Mutating a minibinder against a DUF3850 domain-containing protein

The target is a DUF3850 domain-containing protein from Eubacteriales.

Target sequence: MQFLYDKQVVVKRYSSTLGEFNRPNKTLVEVGTYECHTAESSTTTAQLQPQKKNTTDLTLYTDPEAPIKRGDILYIYELDEYDKPIMSTEFKAIADKPYKKRTQLIVSLLSEEEV

Starting binder sequence: SELEEATLELIEAAKNGDDKKIREILKNWTGPRGKSLLADFFQIIEANLLDDDPESPRYKYIMKLKDEIVDLYLKNPDYEKTAEKIRELINFIQ

A model of the two together, with the target as the first chain:
């Protein structure tokens, strides 16, 4: 076993389409659902000083082939004993700086309050 | 967070050979909470493998220990053996 994923992420992305009367219409489209884990970034030394209000405190880890891009809207759910998402635990984040490694995709998370 | 604190305490206890503390932490984090603890612990282990060759004996041994820990903690619970394997893993990668 390579990794344990204890959460689920639903990835959504804005897509521009032509709406009624040829107007641009921006719709939120579901990209996919993936297993994941999230962790706080406090393992580093006290030398990590807050430099901007937009720095993230949370990192998401998932399948290296998950097609998450910067700006995607992420809905993250805890899982019950049967690996089903618990809807009341929904946590919304915005994807920042996806970084693909051989074994995982690593995504910095922004909250809406940090935008 | 409570999870991050527990994960860091688990690593420190393993570094110190404090199997009693390891078992205490493991028992406080059961069921879905235990899966989350182990997932967080394994992410820290993966950070220590960033430059490793996945075909190397070292990498393969670490992956084998991870599989044994999953079995001993989540599938067929044995907290004494789990603590021993966690200590073994941390001592090996130090």
């Amino acid at each position: 076993m390579q990794f344990l994923y204890d959460k689920q992420v639903v990835v959504k992305r804005y897509s521009s389409t032509l709406g009624e009367f040829n107007r641009p219409n921006k719709t939120l489209v579901e990209v996919g659902t993936y297993e994941c884990h999230t962790a706080e970034s406090s393992t580093t030394t006290a030398q990590l000083q807050p430099q901007k209000k937009n720095t993230t405190d949370l990192t998401l880890y998932t399948d290296p082939e998950a097609p998450i891009k910067r700006g995607d809207i992420l809905y993250i759910y805890e899982l019950d004993e049967y690996d089903k998402p618990i809807m009341s635990t929904e946590f919304k984040a915005i994807a920042d700086k996806p970084y693909k490694k051989r074994t995982q995709l690593i995504v910095s998370l922004l909250s809406e309050e940090e935008v | 967070s409570e999870l991050e604190e527990a994960t860091l305490e688990l690593i420190e206890a393993a570094k110190n050979g404090d199997d009693k503390k390891i078992r205490e932490i493991l028992k406080n984090w059961t069921g879905p909470r235990g899966k989350s603890l182990l997932a967080d612990f394994f992410q820290i282990i993966e950070a220590n493998l960033l430059d490793d060759d996945p075909e190397s004996p070292r990498y393969k041994y670490i992956m084998k220990l991870k599989d044994e820990i999953v079995d001993l903690y989540l599938k067929n619970p044995d907290y004494e053996k789990t603590a021993e394997k966690i200590r073994e893993l941390i001592n090996f990668i130090q």

All structures here are computed, and every effect on binding is a prediction, not a measurement.

Step 1. The binder mutations are D40→L and D67→E. D40, on helix 3, hydrogen-bonds to and rests against target H37; D67, on helix 4, touches target M1. With this pair, binding drops, per the model. No reliable pose emerges, though leucine's inability to make the side-chain hydrogen bond may matter. The starting design remains the reference, the design on which each step builds.

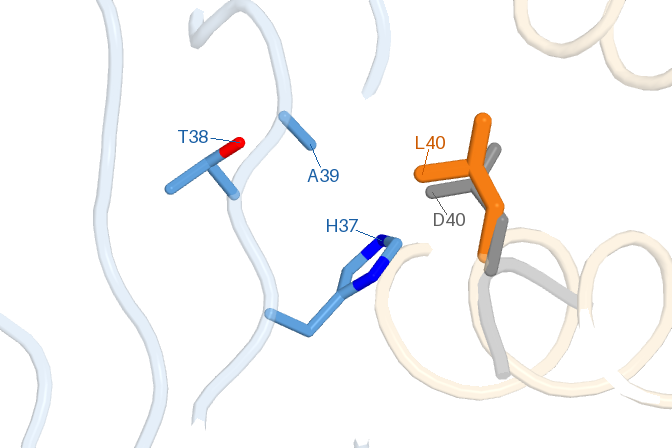
Binder D40→L near target H37, T38 and A39, with the old side chain gray, the new one orange and target residues blue. Each close-up shows one of several predicted models, with close polar atoms joined by dashes; some don't hold up in repeat predictions, and the text doesn't count them.

Step 2. D40→Y changes the same partner of target H37, while P54→Q replaces a loop proline lying against target R102. When the pair is modeled, the complex is destabilized. The new contacts are uncertain; tyrosine may be too bulky, or the loop may need proline's stiffness.

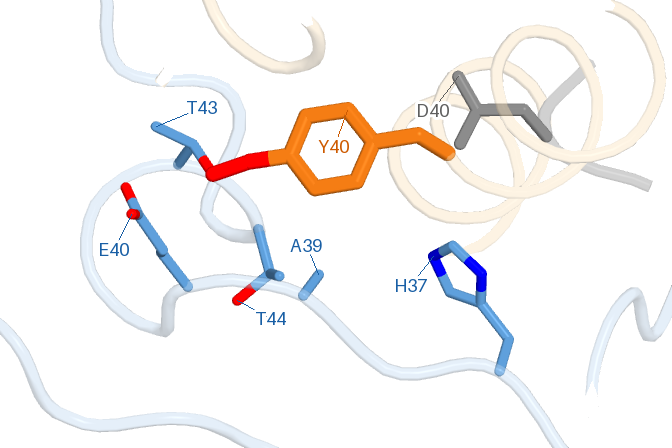
Binder D40→Y near target H37, A39 and E40.

Step 3. S1→K and S36→Y replace serines that hydrogen-bond to target E40 and D6, respectively. If both are introduced, the predicted verdict for binding is impairment. The binder cannot be placed with confidence. Plausibly, longer side chains cannot reproduce serine's short-reach bonds to these acids.

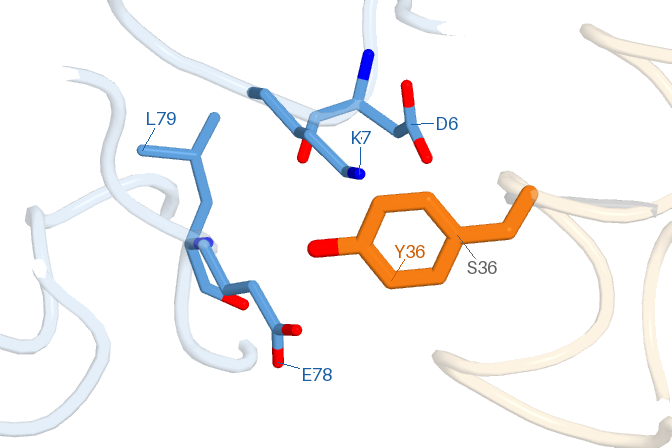
Binder S36→Y, overlaid on the earlier pose, near target D6, K7 and L79.

Step 4. A39→W and D40→P alter neighbors on helix 3 that both touch target H37, with A39 also meeting target L4. Basically, they push predicted binding downward. The geometry is unresolved, but tryptophan could crowd a space suited to alanine, and proline, lacking a backbone NH, tends to disrupt helices.

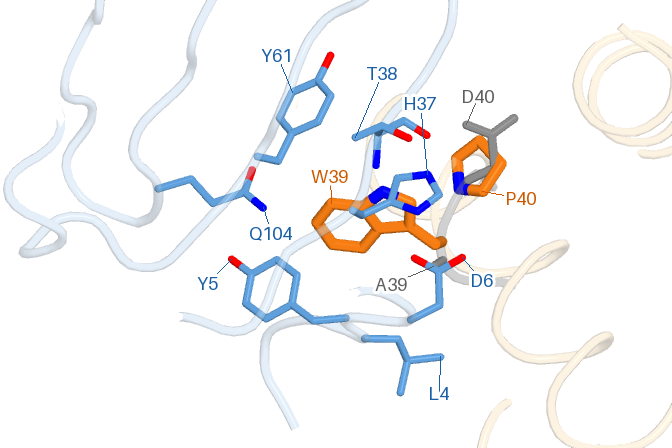
Binder A39→W and D40→P, overlaid on the earlier pose, near target L4, D6 and H37.

Step 5. K35→E comes with L50→M. Binder K35 forms a salt bridge with target D83, lies against D6 and hydrogen-bonds to the Y5 backbone; binder L50 touches target K101. The variant is a weaker predicted hit than the reference. No dependable pose results, though a negative charge beside two aspartates would probably be repelled.

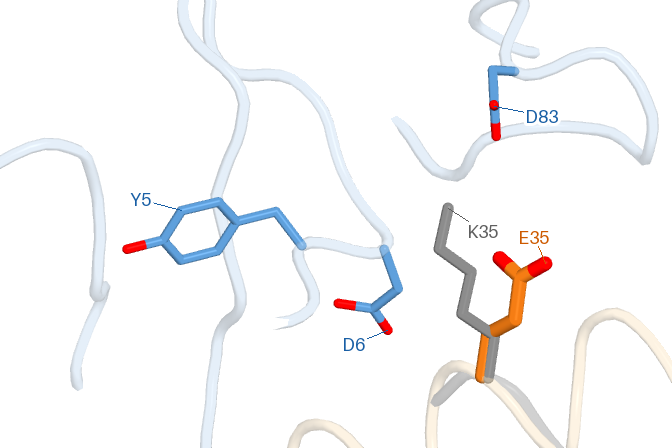
Binder K35→E, overlaid on the earlier pose, near target Y5, D6 and D83.

Step 6. S1→K again replaces the serine bonded to target E40, and L38→V shortens a side chain resting on target L4. Within the binder, these changes decrease predicted affinity. The resulting interface is unclear; valine may fall short of target L4, and it suits helices less well than leucine.

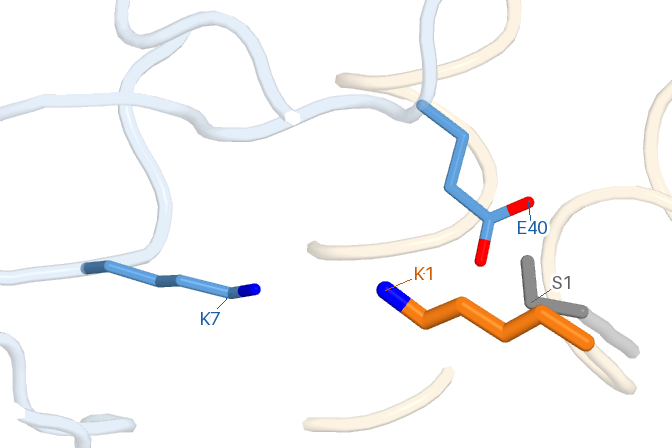
Binder S1→K near target K7 and E40.

Step 7. Q43→I is paired with D67→V. Binder Q43 leans on target Y61 and hydrogen-bonds to Q104, while binder D67 meets target M1. With these substitutions, modeled binding drops. There is no trustworthy pose to inspect, but isoleucine lacks the amide that bonds to target Q104, which may contribute.

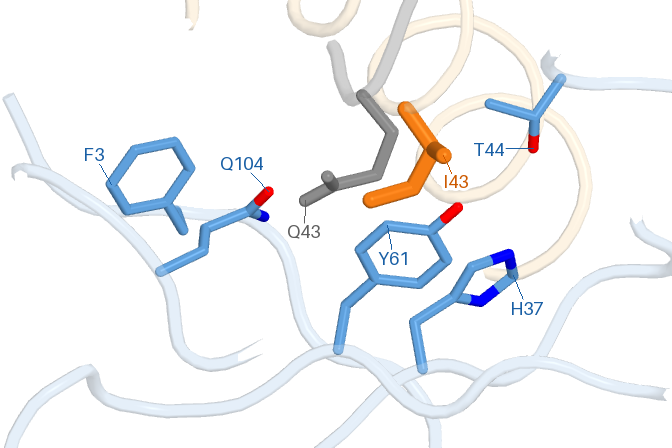
Binder Q43→I near target H37, Y61 and Q104.

Step 8. Q43→Y replaces that same glutamine beside target Y61 and Q104, and L50→Q replaces the leucine against target K101. When they are modeled, the complex is destabilized. Its arrangement is uncertain. Tyrosine can hydrogen-bond, but its rigid ring may put the polar group in an unsuitable place.

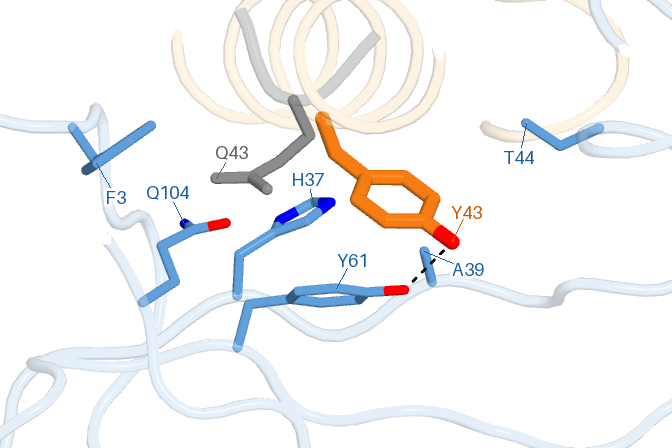
Binder Q43→Y near target F3, Y61 and Q104.

Step 9. L3→F and D40→P both concern target H37, which binder L3 grazes and binder D40 hydrogen-bonds to. If they are introduced, the computed verdict is impaired binding. No clear pose emerges. As in step 4, proline may distort helix 3, although neither step tests it alone.

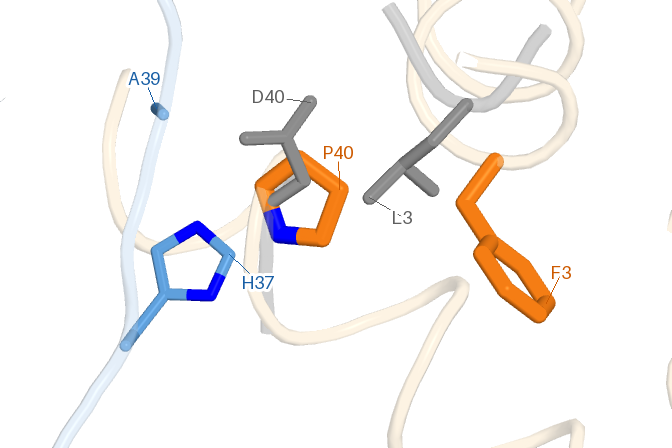
Binder D40→P and L3→F near target H37 and A39.

Step 10. A39→K replaces the alanine against target L4 and H37, and L74→P replaces a helix 4 leucine that just reaches target L4. Together they push predicted binding downward. New contacts cannot be assigned; crowding by lysine and helix disruption by proline are both plausible.

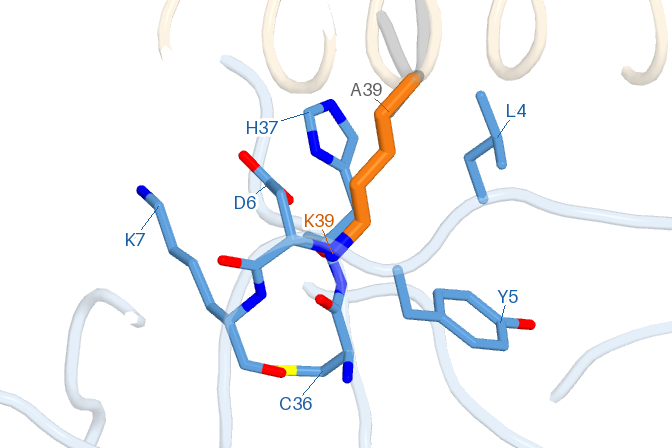
Binder A39→K, overlaid on the earlier pose, near target L4, D6 and H37.

Step 11. L49→A, on helix 3, and R58→K, on helix 4, change residues with no consistent target contact. This binder is a stronger predicted hit than the reference. Neither new residue makes a steady contact, and binder D67 loses its packing against target M1, so the contacts do not explain the gain. Both mutations enter the new reference.

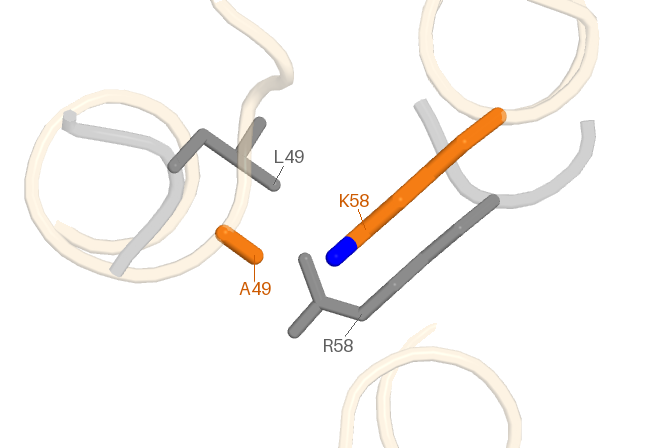
Binder L49→A and R58→K, with no target residue near enough to draw.

Step 12. S36→N and A39→M enlarge two small residues. In the reference, binder S36 touches and hydrogen-bonds to target D6, and binder A39 nestles against target L4, D6 and H37. The changes sharply decrease predicted affinity. The pose is unreliable, but as with the larger residues tried here earlier, a lack of room is a reasonable inference.

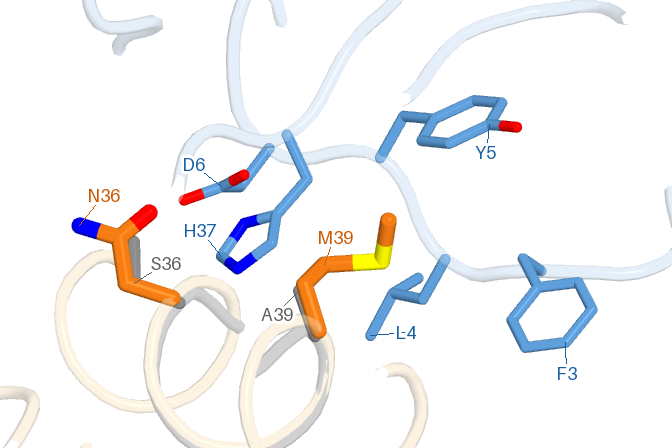
Binder A39→M and S36→N, overlaid on the earlier pose, near target L4, D6 and H37.

Step 13. Y59→S removes a helix 4 tyrosine that hydrogen-bonds to target Q2, and L74→I alters a marginal contact with target L4. With this pair, binding drops steeply, per the model. No convincing pose remains. Serine keeps a hydroxyl but is probably too short to reach target Q2, though isoleucine may share the cost.

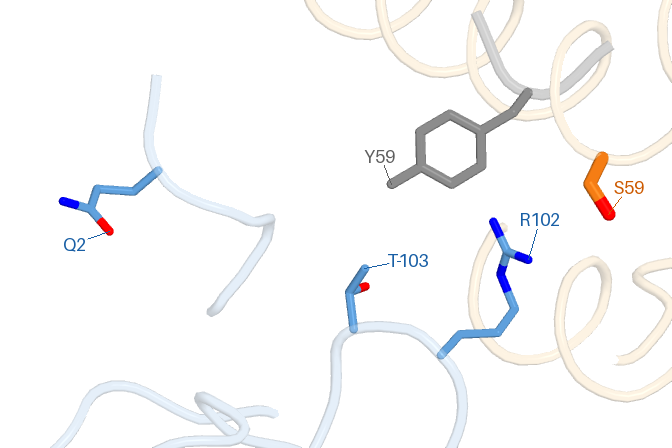
Binder Y59→S near target Q2, R102 and T103.

Step 14. K66→L and L74→W change helix 4 residues that only brush target Q2 and L4, respectively. When they are modeled, the complex is about as stable as before. Binder L66 has no steady contact, and W74 still only skims target L4. The pose shifts, bringing binder E4 against target E40 and binder F42 against target F3, so added contacts need not mean improvement. Neither mutation is kept.

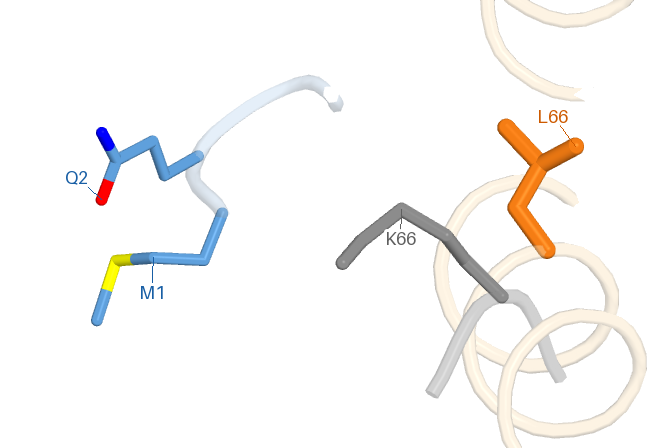
Binder K66→L near target M1 and Q2.

Step 15. D52→E lengthens a loop residue that grazes target R102, and M63→Y replaces a helix 4 methionine lying against target Q2 and F3. If both are introduced, the predicted verdict for binding is a large improvement. Binder E52 remains peripheral, whereas Y63 packs against target M1 and Q2 and hydrogen-bonds to Q2. As the pose shifts, binder E4 bonds to target S42, and binder F42 and Q43 meet target M1 and F3, respectively. Tyrosine's combination of ring and hydroxyl plausibly suits this partly polar stretch, though its effect is not isolated. Both mutations carry forward.

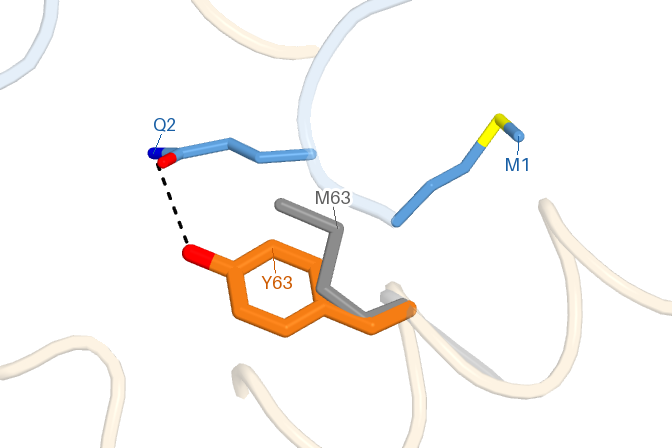
Binder M63→Y near target M1 and Q2, with the old binder overlaid on the new pose.

Step 16. K35→G accompanies E46→F, both on helix 3. Binder K35 now lies along target L4 and D6 and pairs with D83; binder E46 touches target Q2 and F3 and hydrogen-bonds to Q2. The mutations push predicted binding far downward. The new interface is unresolved, but neither replacement can make the old polar interactions, and glycine may loosen the helix.

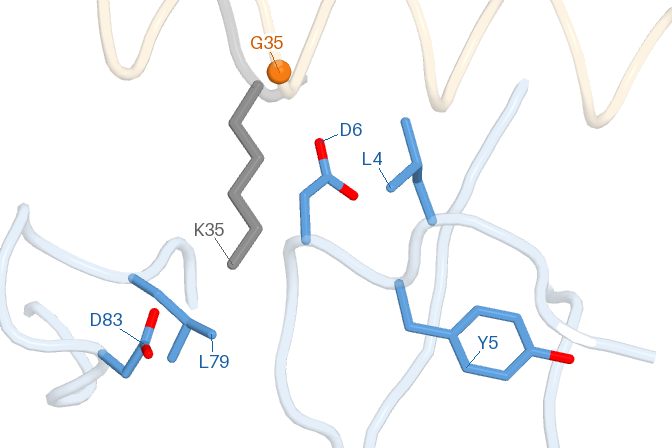
Binder K35→G near target L4, D6 and D83.

Step 17. D40→N neutralizes the hydrogen-bonding partner of target H37, and A47→D replaces a helix 3 alanine with no regular target contact. This binder is a stronger predicted hit than the reference. Binder N40 preserves the bond and packing with target H37, while D47 gains a hydrogen bond to target Y61. In the shifted pose, binder E46 trades its bond to target Q2 for a salt bridge with R102, which also bonds to the backbone of binder L50. Binder E4 switches its bond from target S42 to the E40 backbone, and binder Q43 leaves target F3. Asparagine probably fits because it retains aspartate's size and polarity, but the gain belongs to the pair. Both join the reference.

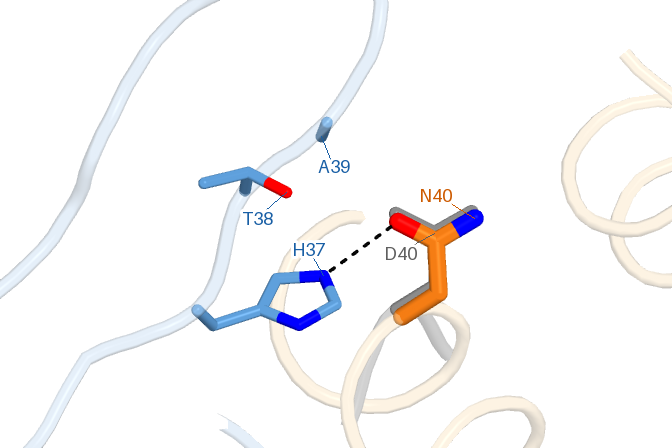
Binder D40→N near target H37, T38 and A39.

Step 18. N40→Y and K66→Y replace residues that hydrogen-bond to target H37 and the target Q2 backbone, respectively. Within the binder, these changes greatly decrease predicted affinity. No pose is dependable. Tyrosine at binder position 40 also features in the setback of step 2, suggesting a size limit, though K66→Y may contribute.

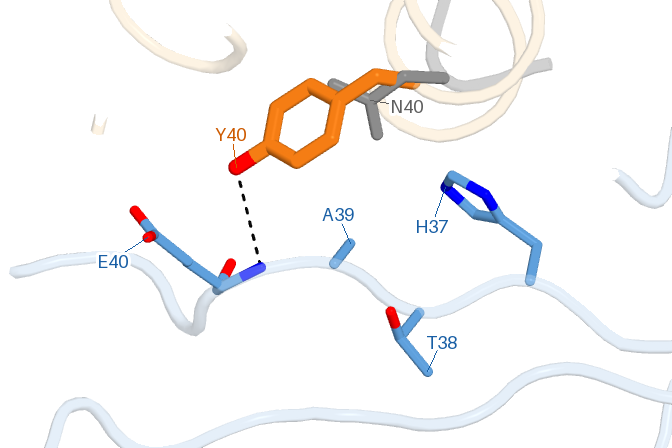
Binder N40→Y near target H37, A39 and E40.

Step 19. K35→V and D47→V remove two charges. Binder K35 rests on target L4 and D6 and pairs with D83, while binder D47 bonds to target Y61. With both valines, binding falls sharply, per the model. Binder V35 only grazes target D6, and V47 has no steady contact. The pose shifts: binder E46 exchanges its salt bridge with target R102 for a hydrogen bond to T103, and binder P54 meets target R102. Binder S1 loses a bond to target E40, and binder S36 its packing against target D6. Short, nonpolar valines probably cannot replace the lost polar anchors. The reference stands.

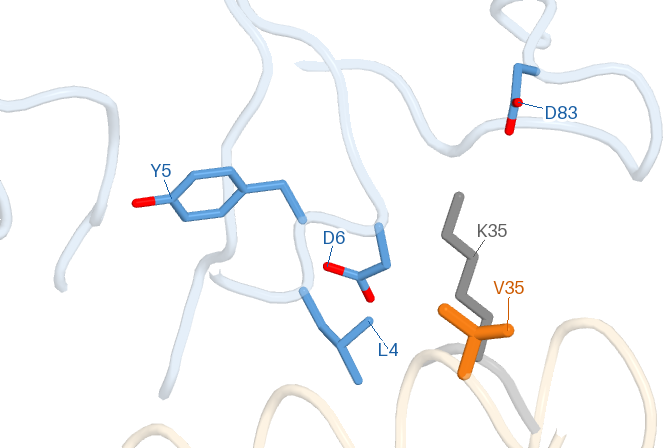
Binder K35→V near target L4, D6 and D83.

The best design overall is the reference from step 17, carrying D40→N, A47→D, L49→A, D52→E, R58→K and M63→Y. It is predicted to bind far better than the start, and its interface is modeled with confidence.

Final binder sequence: SELEEATLELIEAAKNGDDKKIREILKNWTGPRGKSLLANFFQIIEDNALDEDPESPKYKYIYKLKDEIVDLYLKNPDYEKTAEKIRELINFIQ

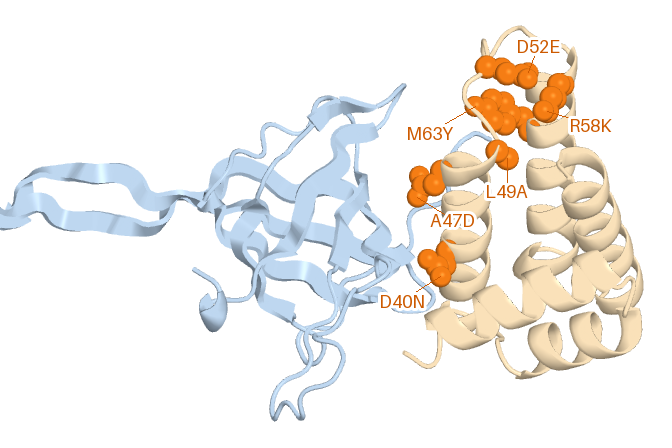
The whole final complex, with the target pale blue, the binder pale orange and side chains that differ from the start as orange spheres.

For this target, the predictions favor an interface built along binder helix 3. They favor lysine at 35 to pair with target D83, small residues at 36 and 39 against target D6 and its surroundings, and a compact hydrogen-bonding residue at 40 for target H37. Hydrophobic binder L38 and F42 cover target L4, while polar binder Q43, E46 and D47 engage target Q104, R102 and Y61, respectively. On helix 4, the favored design uses tyrosines at 59 and 63 to bond to target Q2, with binder Y63, D67 and V70 against target M1. Binder S1 adds hydrogen bonds to target E40.

The predictions disfavor bulk at binder positions 36, 39 and 40, proline or glycine at the helical positions tried, and replacements that give up the salt bridge at 35 or the polar contacts at 43, 46, 47 and 59. Because every step changes two residues, each single-position preference remains an inference.